An isoleucine on a surface loop of bacterial arsenate reductase lay at the heart of the site, flanked by cysteines, a leucine and a proline, with charged residues farther out. An 88-residue helical minibinder covered this patch, chiefly with its second and third helices. Nothing here was measured: the structures were predicted, and every outcome was inferred from them.

Target: MPKKTIYFLCTGNSCRSQMAEGWAKELLGEDWNVHSAGIEAHGLNPGAVEAMKEAGLDISGQTSDKIDPSLLDRADLVVTLCGDAADRCPVTPPHVRREHWGFDDPAKAQGTEAEKRAVFRRVRDEIGERIRRFAATGE

Starting binder: GLREVKERLLEKLREKYGDDPFYWLYEWMLEAMYYDLLDRAREEGIEDEEEVSEEEAREFEERFEEVLREFREKYREERRRRRRRRHR

In silico complex, binder last:
């Protein structure tokens, strides 16, 4: 069976979508081609790299990219990660499955360095758990 | 203000691209960039979108239009490339 394609989208492709790519390559990689992109390409955030490394996953080789129309056309599933869950998802064409998995942006965390790192770890784990559920149930 | 700029841009998108297969993406990009700007403003102590400066609202509009233009240009290039390959 040819692999399906999952495309994670965020604003900057720096934190959330990069961590999602890392988790998804680990948890879905036998069945899915995994990609991520942003509205803008702000570079891979070192805090995300560190948080994923603490969880045993090396994302340091991943790139920060803008949304590619050809990948978007080919994707079997597009997942938007940024914004409040209350943000409205617009109607998608019937042939494109689109889901919204909203998470806090850890790059915007306030507080001490320890408090900021805790937000990165929390969001890392929330994304990982969501992807584990998707891997197990298809939803 | 910023809200008026966002709403004007959304109306423009609807008028110009309402039947575009990527309309959902354009709307999502606008909303995502809008709320990202508000989050950054809140970090600086600006609690109300009406307090966002006219200059920042103008920069937001310009940035969004550039993002949209870049995406659409890349899409057109991919369509032209596909047509050339089909005729080979």
């Amino acid at each position: 069976m040819p692999k399906k394609t999952i495309y994670f989208l965020c604003t900057g492709n720096s934190c959330r979508s990069q961590m999602a790519e890392g988790w998804a390559k680990e948890l879905l990689g036998e069945d899915w081609n995994v990609h991520s992109a942003g509205i803008e390409a702000h570079g891979l955030n070192p805090g995300a790299v560190e948080a994923m490394k603490e969880a045993g996953l090396d994302i340091s080789g991943q790139t920060s990219d803008k949304i590619d129309p050809s990948l978007l056309d080919r994707a079997d599933l597009v997942v938007t990660l940024c914004g409040d869950a209350a943000d409205r998802c617009p109607v998608t064409p019937p042939h494109v499955r689109r889901e919204h998995w909203g998470f806090d942006d850890p790059a915007k965390a306030q507080g001490t360095e320890a408090e900021k790192r805790a937000v990165f770890r929390r969001v890392r784990d929330e994304i990982g758990e969501r992807i584990r559920r998707f891997a197990a149930t298809g939803e | 203000g910023l809200r008026e700029v966002k709403e004007r841009l959304l109306e423009k998108l609807r008028e110009k691209y309402g039947d575009d297969p990527f309309y959902w993406l354009y709307e999502w990009m606008l909303e995502a960039m809008y709320y990202d700007l508000l989050d950054r403003a809140r970090e600086e102590g600006i609690e109300d979108e009406e307090e966002v400066s006219e200059e920042e609202a103008r920069e937001f509009e310009e940035r969004f239009e550039e993002v949209l233009r870049e995406f659409r240009e890349k899409y057109r290039e991919e369509r032209r490339r596909r047509r050339r390959r089909r005729h080979r």

Each trial made one or two swaps in the current lead, the best binder up to that point, beginning with the starting design.

## Trial 1: Met29Leu and Asp36Phe

In the binder's second helix, Met29 rested on that isoleucine, the target's Ile39, and Asp36 formed a salt bridge with its Lys108. Engineered into the current lead, Met29Leu and Asp36Phe greatly loosened predicted binding. The variant could not be placed reliably on the target, so contacts offered no explanation, and neither swap could be blamed alone.

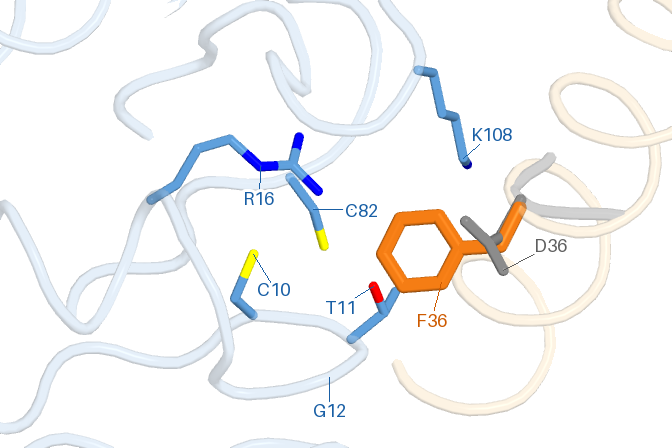
Asp36Phe overlaid on the earlier pose near the target's Thr11, Arg16 and Lys108, with the old side chain gray, the new one orange and target residues blue. In every panel, a dashed line is a polar contact in that particular model; the discussion ignores those that don't recur across predictions.

## Trial 2: Phe71Lys

Phe71, in the third helix, lay against the target's Pro69 and Leu72. Phe71Lys amounted to a large downgrade to predicted binding. The lysine hydrogen-bonded to the backbone of the target's Ile39, but that probably could not repay the loss of a ring covering a nonpolar surface.

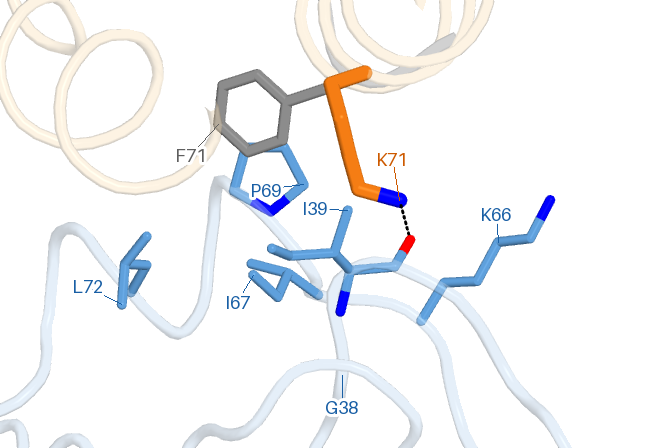
Phe71Lys with the target's Ile39, Pro69 and Leu72.

## Trial 3: Trp28Phe and Asp36Lys

Trp28, in the second helix, nestled among the target's Leu9, Cys10, Ile39, Thr80 and Cys82, while Asp36 paired with its Lys108. Trp28Phe and Asp36Lys left the design a weaker binder in the model. The smaller ring no longer reached Leu9 or Cys10, and the reversed charge broke the salt bridge. Either loss could have been responsible.

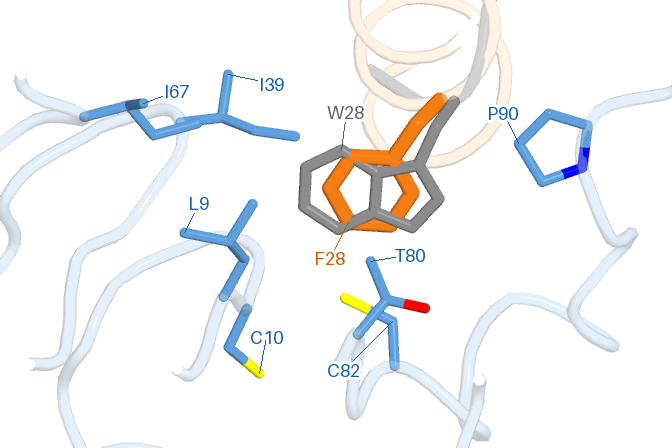
Trp28Phe with the target's Leu9, Cys10, Ile39, Thr80 and Cys82.

## Trial 4: Leu25Glu and Tyr75Val

Leu25, in the second helix, touched the target's Leu72, and Tyr75, in the third, its Pro69. Between the current lead and the Leu25Glu, Tyr75Val variant, the better predicted binder was the lead, by far. No dependable pose emerged. A charge beside a leucine and reduced cover over a proline were both plausible causes.

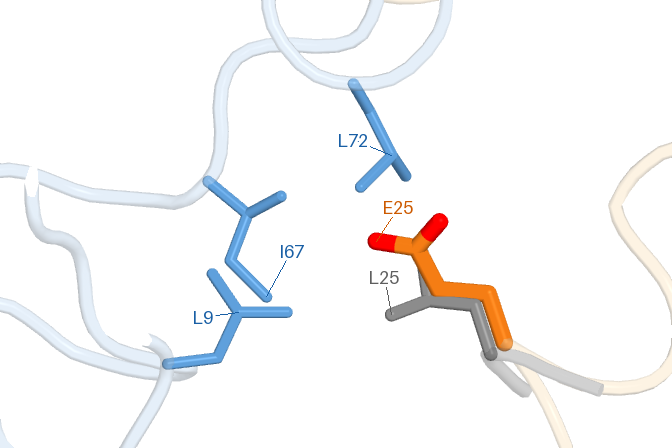
Leu25Glu overlaid on the earlier pose near the target's Leu9, Ile67 and Leu72.

## Trial 5: Phe22Leu and Lys74Ala

Phe22, in a binder loop, leaned on the target's Leu72, and Lys74, in the third helix, on its Pro69. Introducing Phe22Leu and Lys74Ala preserved predicted binding. The leucine only grazed Leu72 and the alanine still met Pro69, suggesting that neither original side chain was essential.

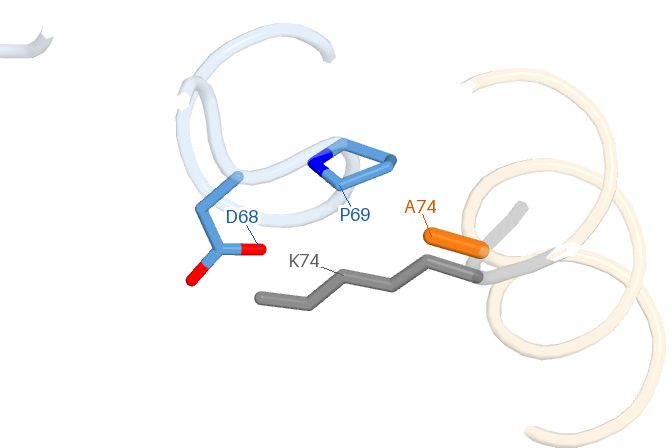
Lys74Ala with the target's Asp68 and Pro69.

## Trial 6: Phe22Tyr and Met33Leu

Phe22 contacted the target's Leu72, and Met33, in the second helix, its Ile39. Phe22Tyr with Met33Leu was an upgrade to predicted binding, and this variant became the current lead. The tyrosine kept the packing and added hydrogen bonds to the target's Asp73 and Pro69 backbone. The leucine stayed on Ile39 with a less flexible side chain. Either might have supplied the gain.

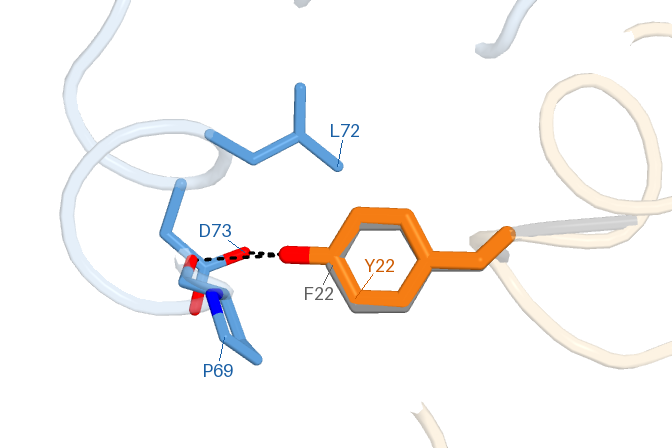
Phe22Tyr with the target's Pro69, Leu72 and Asp73.

## Trial 7: Leu33Val

The newly installed Leu33 sat against the target's Ile39. Leu33Val left the design a weaker predicted binder. Valine, one carbon shorter, scarcely reached the isoleucine, so length appeared to matter here.

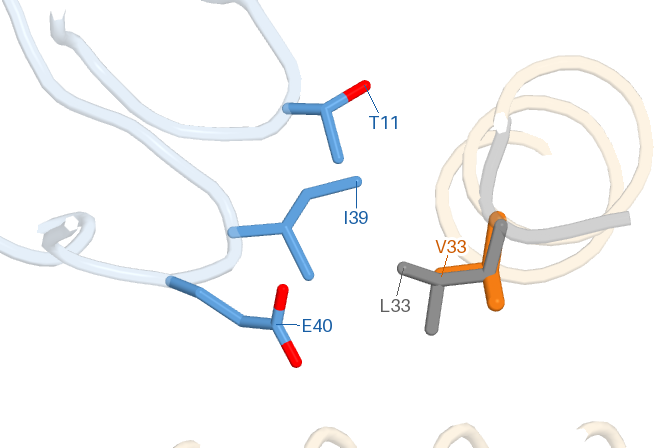
Leu33Val with the target's Thr11, Ile39 and Glu40.

## Trial 8: Ala32Glu

Ala32, in the second helix, touched the target's Cys82. Of the current lead and the Ala32Glu variant, neither was the clearly better binder in the model. The glutamate hydrogen-bonded to the target's Thr11 and lay along its Ile39, gains perhaps offset by the cost of stripping water from a charge.

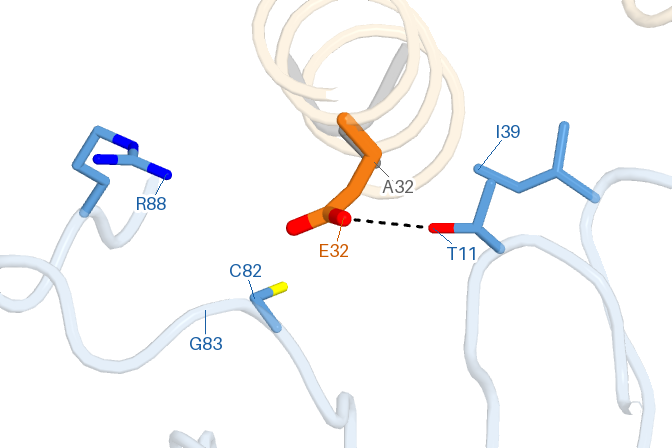
Ala32Glu with the target's Thr11, Ile39 and Cys82.

## Trial 9: Leu33Gly

Leu33 still covered part of the target's Ile39. Built into the current lead, Leu33Gly sharply loosened predicted binding. Glycine made no lasting contact, and the binder's Asp36 left the target's Thr11. The missing side chain and glycine's tendency to destabilize helices probably both counted.

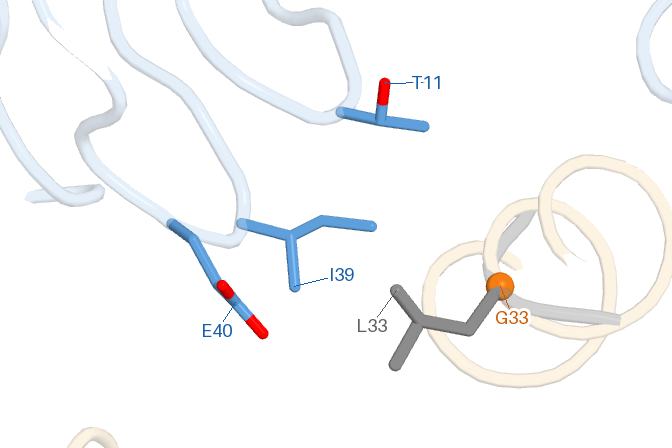
Leu33Gly with the target's Thr11, Ile39 and Glu40.

## Trial 10: Glu31Tyr

Glu31, in the second helix, had no consistent partner on the target. Glu31Tyr was a neutral swap for predicted binding. The ring merely brushed the target's Arg88, apparently burying too little surface to matter.

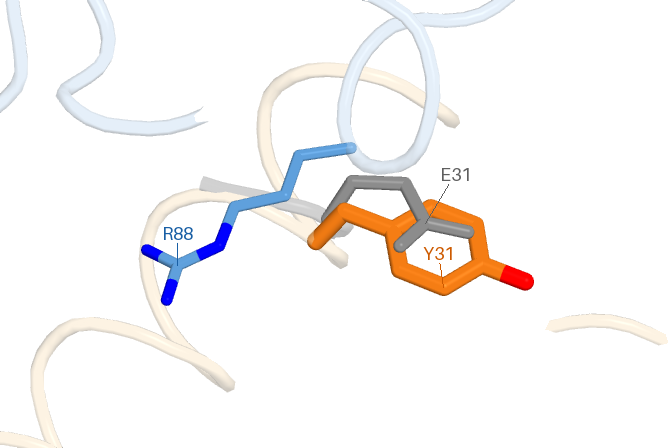
Glu31Tyr with the target's Arg88.

## Trial 11: Leu33Lys and Tyr35Ile

Leu33 rested on the target's Ile39, while Tyr35, also in the second helix, skimmed its Asp84. Leu33Lys and Tyr35Ile left the design about as good a predicted binder. The lysine kept the Ile39 contact and formed a salt bridge with the target's Glu40, while the binder's new isoleucine settled on the target's Gly83 and Asp84. Lysine's hydrocarbon stem may have stood in for leucine.

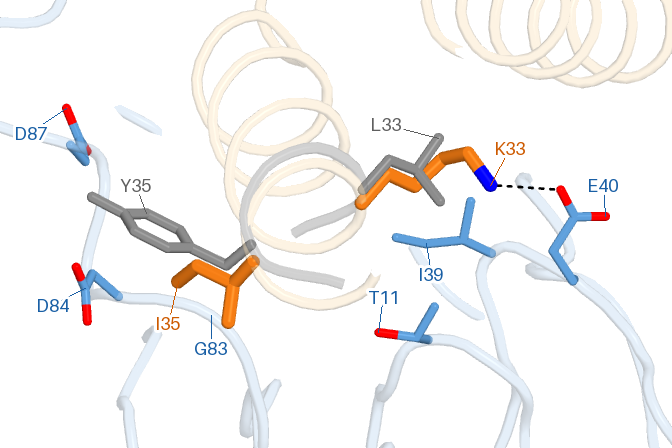
Leu33Lys and Tyr35Ile with the target's Ile39, Glu40, Gly83 and Asp84.

## Trial 12: Tyr22Phe and Lys74Gln

Tyr22 touched the target's Leu72 and hydrogen-bonded to its Pro69 and Asp73; Lys74 lay on Pro69. Between the current lead and the Tyr22Phe, Lys74Gln variant, the prediction favored neither. Both positions kept their packing, but the hydrogen bonds vanished, casting doubt on the hydroxyl as the source of the earlier gain.

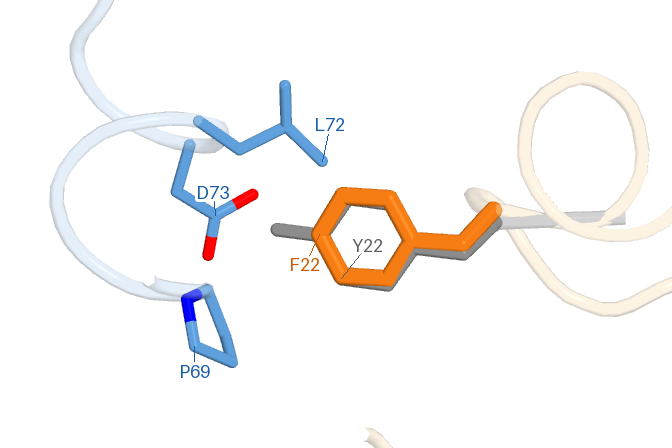
Tyr22Phe with the target's Pro69, Leu72 and Asp73.

## Trial 13: Tyr22Arg and Phe71Thr

Tyr22 and Phe71 both bore on the target's Leu72, with Phe71 also reaching its Ile67 and Pro69. Engineered into the current lead, Tyr22Arg and Phe71Thr loosened predicted binding. The arginine made a salt bridge with the target's Asp73, while the threonine held no stable contact. Lost nonpolar cover was the likely cause, consistent with Phe71Lys, though the two swaps could not be separated.

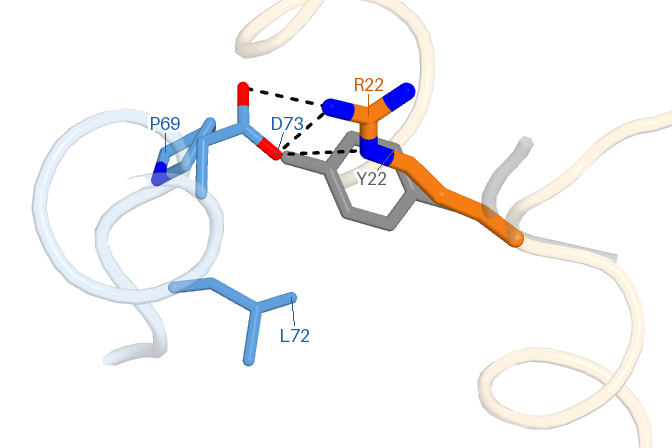
Tyr22Arg with the target's Pro69, Leu72 and Asp73.

## Trial 14: Tyr35Glu

Tyr35 made only glancing contact with the target's Asp84. Tyr35Glu proved an upgrade to predicted binding and was carried forward in the current lead. The glutamate hydrogen-bonded to the backbone of the target's Gly83, and the binder's Trp28 and Asp19 gained bonds to the target's Cys82 and Thr92. A carboxylate suits an exposed backbone amide, but a better overall seating may have mattered as much.

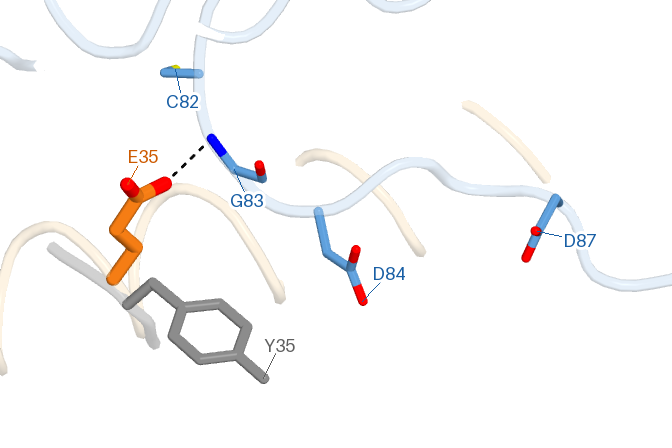
Tyr35Glu with the target's Cys82, Gly83 and Asp84.

## Trial 15: Leu33Tyr and Asp39Glu

Leu33 met the target's Ile39, and the binder's Asp39, farther along the same helix, touched the target's Lys108 near its Asp105. Leu33Tyr and Asp39Glu left the design a weaker binder by prediction. Yet the tyrosine retained Ile39 and hydrogen-bonded to the target's Glu40, and the glutamate paired with Lys108. The binder's Asp36 lost the target's Thr11, but the contacts did not readily explain the decline.

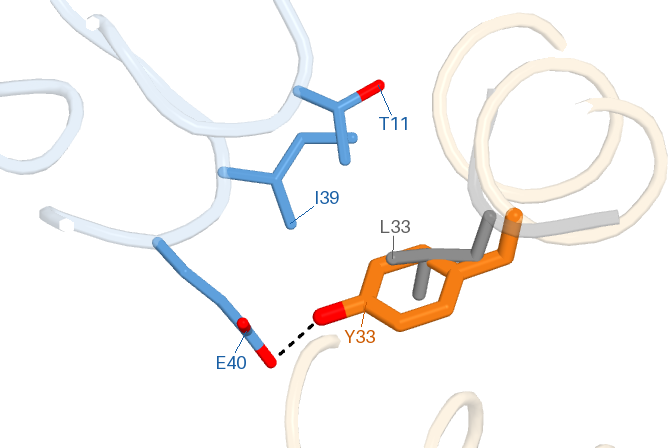
Leu33Tyr with the target's Thr11, Ile39 and Glu40.

## Trial 16: Glu35Gln and Glu43Ser

Glu35 bonded to the target's Gly83 backbone, and Glu43, in the same helix, leaned on its Lys108. Of the current lead and the Glu35Gln, Glu43Ser variant, neither was predicted to bind appreciably better. The glutamine only skirted Gly83 and the serine met the target's Gln110, so the Gly83 bond seemed dispensable.

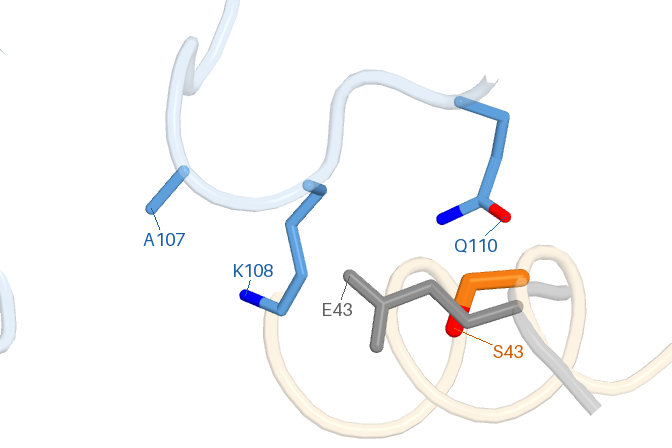
Glu43Ser with the target's Ala107, Lys108 and Gln110.

## Trial 17: Trp28Tyr and Arg82Gln

Trp28 packed against the target's Leu9, Cys10, Ile39 and Thr80 and bonded to its Cys82 backbone. The binder's Arg82, in the third helix, paired with the target's Asp73. Together, Trp28Tyr and Arg82Gln loosened predicted binding. The tyrosine hydrogen-bonded to the Leu9 and Cys82 backbones but no longer packed against Leu9 or Cys10, and the salt bridge disappeared. Again a smaller ring and a broken charge pair were both suspects.

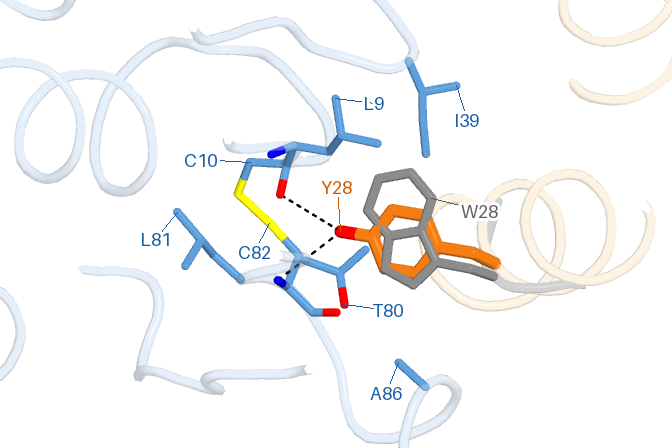
Trp28Tyr with the target's Leu9, Cys10, Ile39, Thr80 and Cys82.

## Trial 18: Gly18Arg and Tyr22Phe

In the binder's loop, Gly18 grazed the target's Val91, while Tyr22 touched its Leu72 and His95 and hydrogen-bonded to its Asp73. Gly18Arg with Tyr22Phe was neutral for predicted binding. The arginine remained peripheral and the phenylalanine kept Leu72, again suggesting that the hydroxyl was optional.

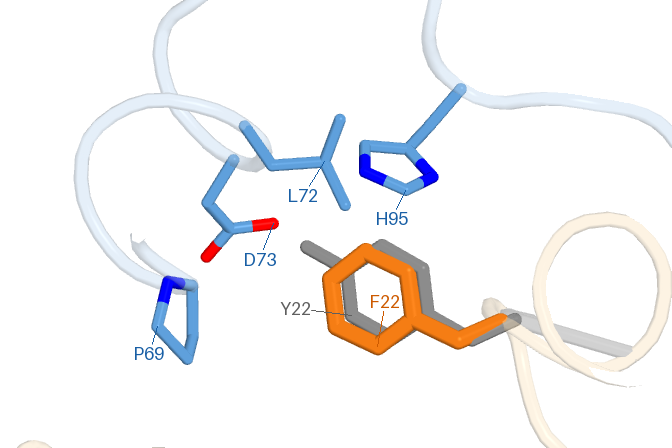
Tyr22Phe with the target's Leu72, Asp73 and His95.

## What the target wanted

The best design came from trial 14. It carried Phe22Tyr, Met33Leu and Tyr35Glu, had a confidently modelled interface, and was predicted to bind far better than the start.

Final binder: GLREVKERLLEKLREKYGDDPYYWLYEWMLEALYEDLLDRAREEGIEDEEEVSEEEAREFEERFEEVLREFREKYREERRRRRRRRHR

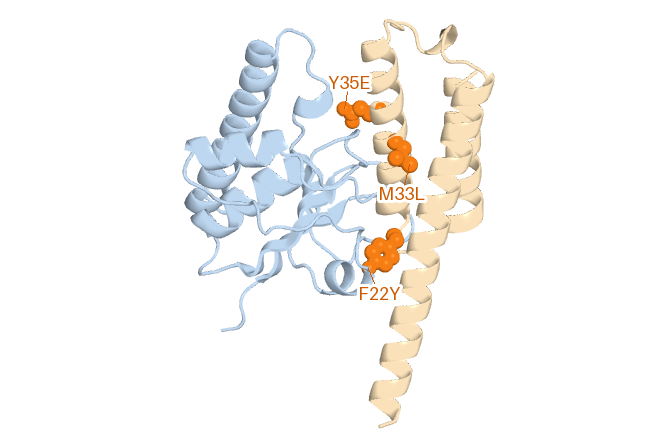
The final complex, with the target pale blue, the binder pale orange and the side chains changed from the start as orange spheres.

The predictions favored nonpolar cover of two target patches. Around Ile39, binder position 33 needed reach: leucine served, and lysine was tolerated in a double swap, whereas valine and glycine fell short. Tryptophan was the safest choice at binder position 28, although smaller rings were tried only alongside other swaps. Over the target's Pro69 and Leu72, the predictions favored keeping the binder's Phe71 and, less certainly, Leu25 and Tyr75.

At the rim, they preferred glutamate to tyrosine at binder position 35, with glutamine apparently acceptable. Binder positions 18, 31, 32, 43 and 74 tolerated the swaps tried, and position 22 accepted tyrosine, phenylalanine or leucine. The salt bridges from the binder's Asp36 and Arg82 to the target's Lys108 and Asp73 seemed worth keeping, though neither was tested alone. Above all, the predictions argued against giving up nonpolar packing, a loss that new hydrogen bonds or salt bridges often failed to repay.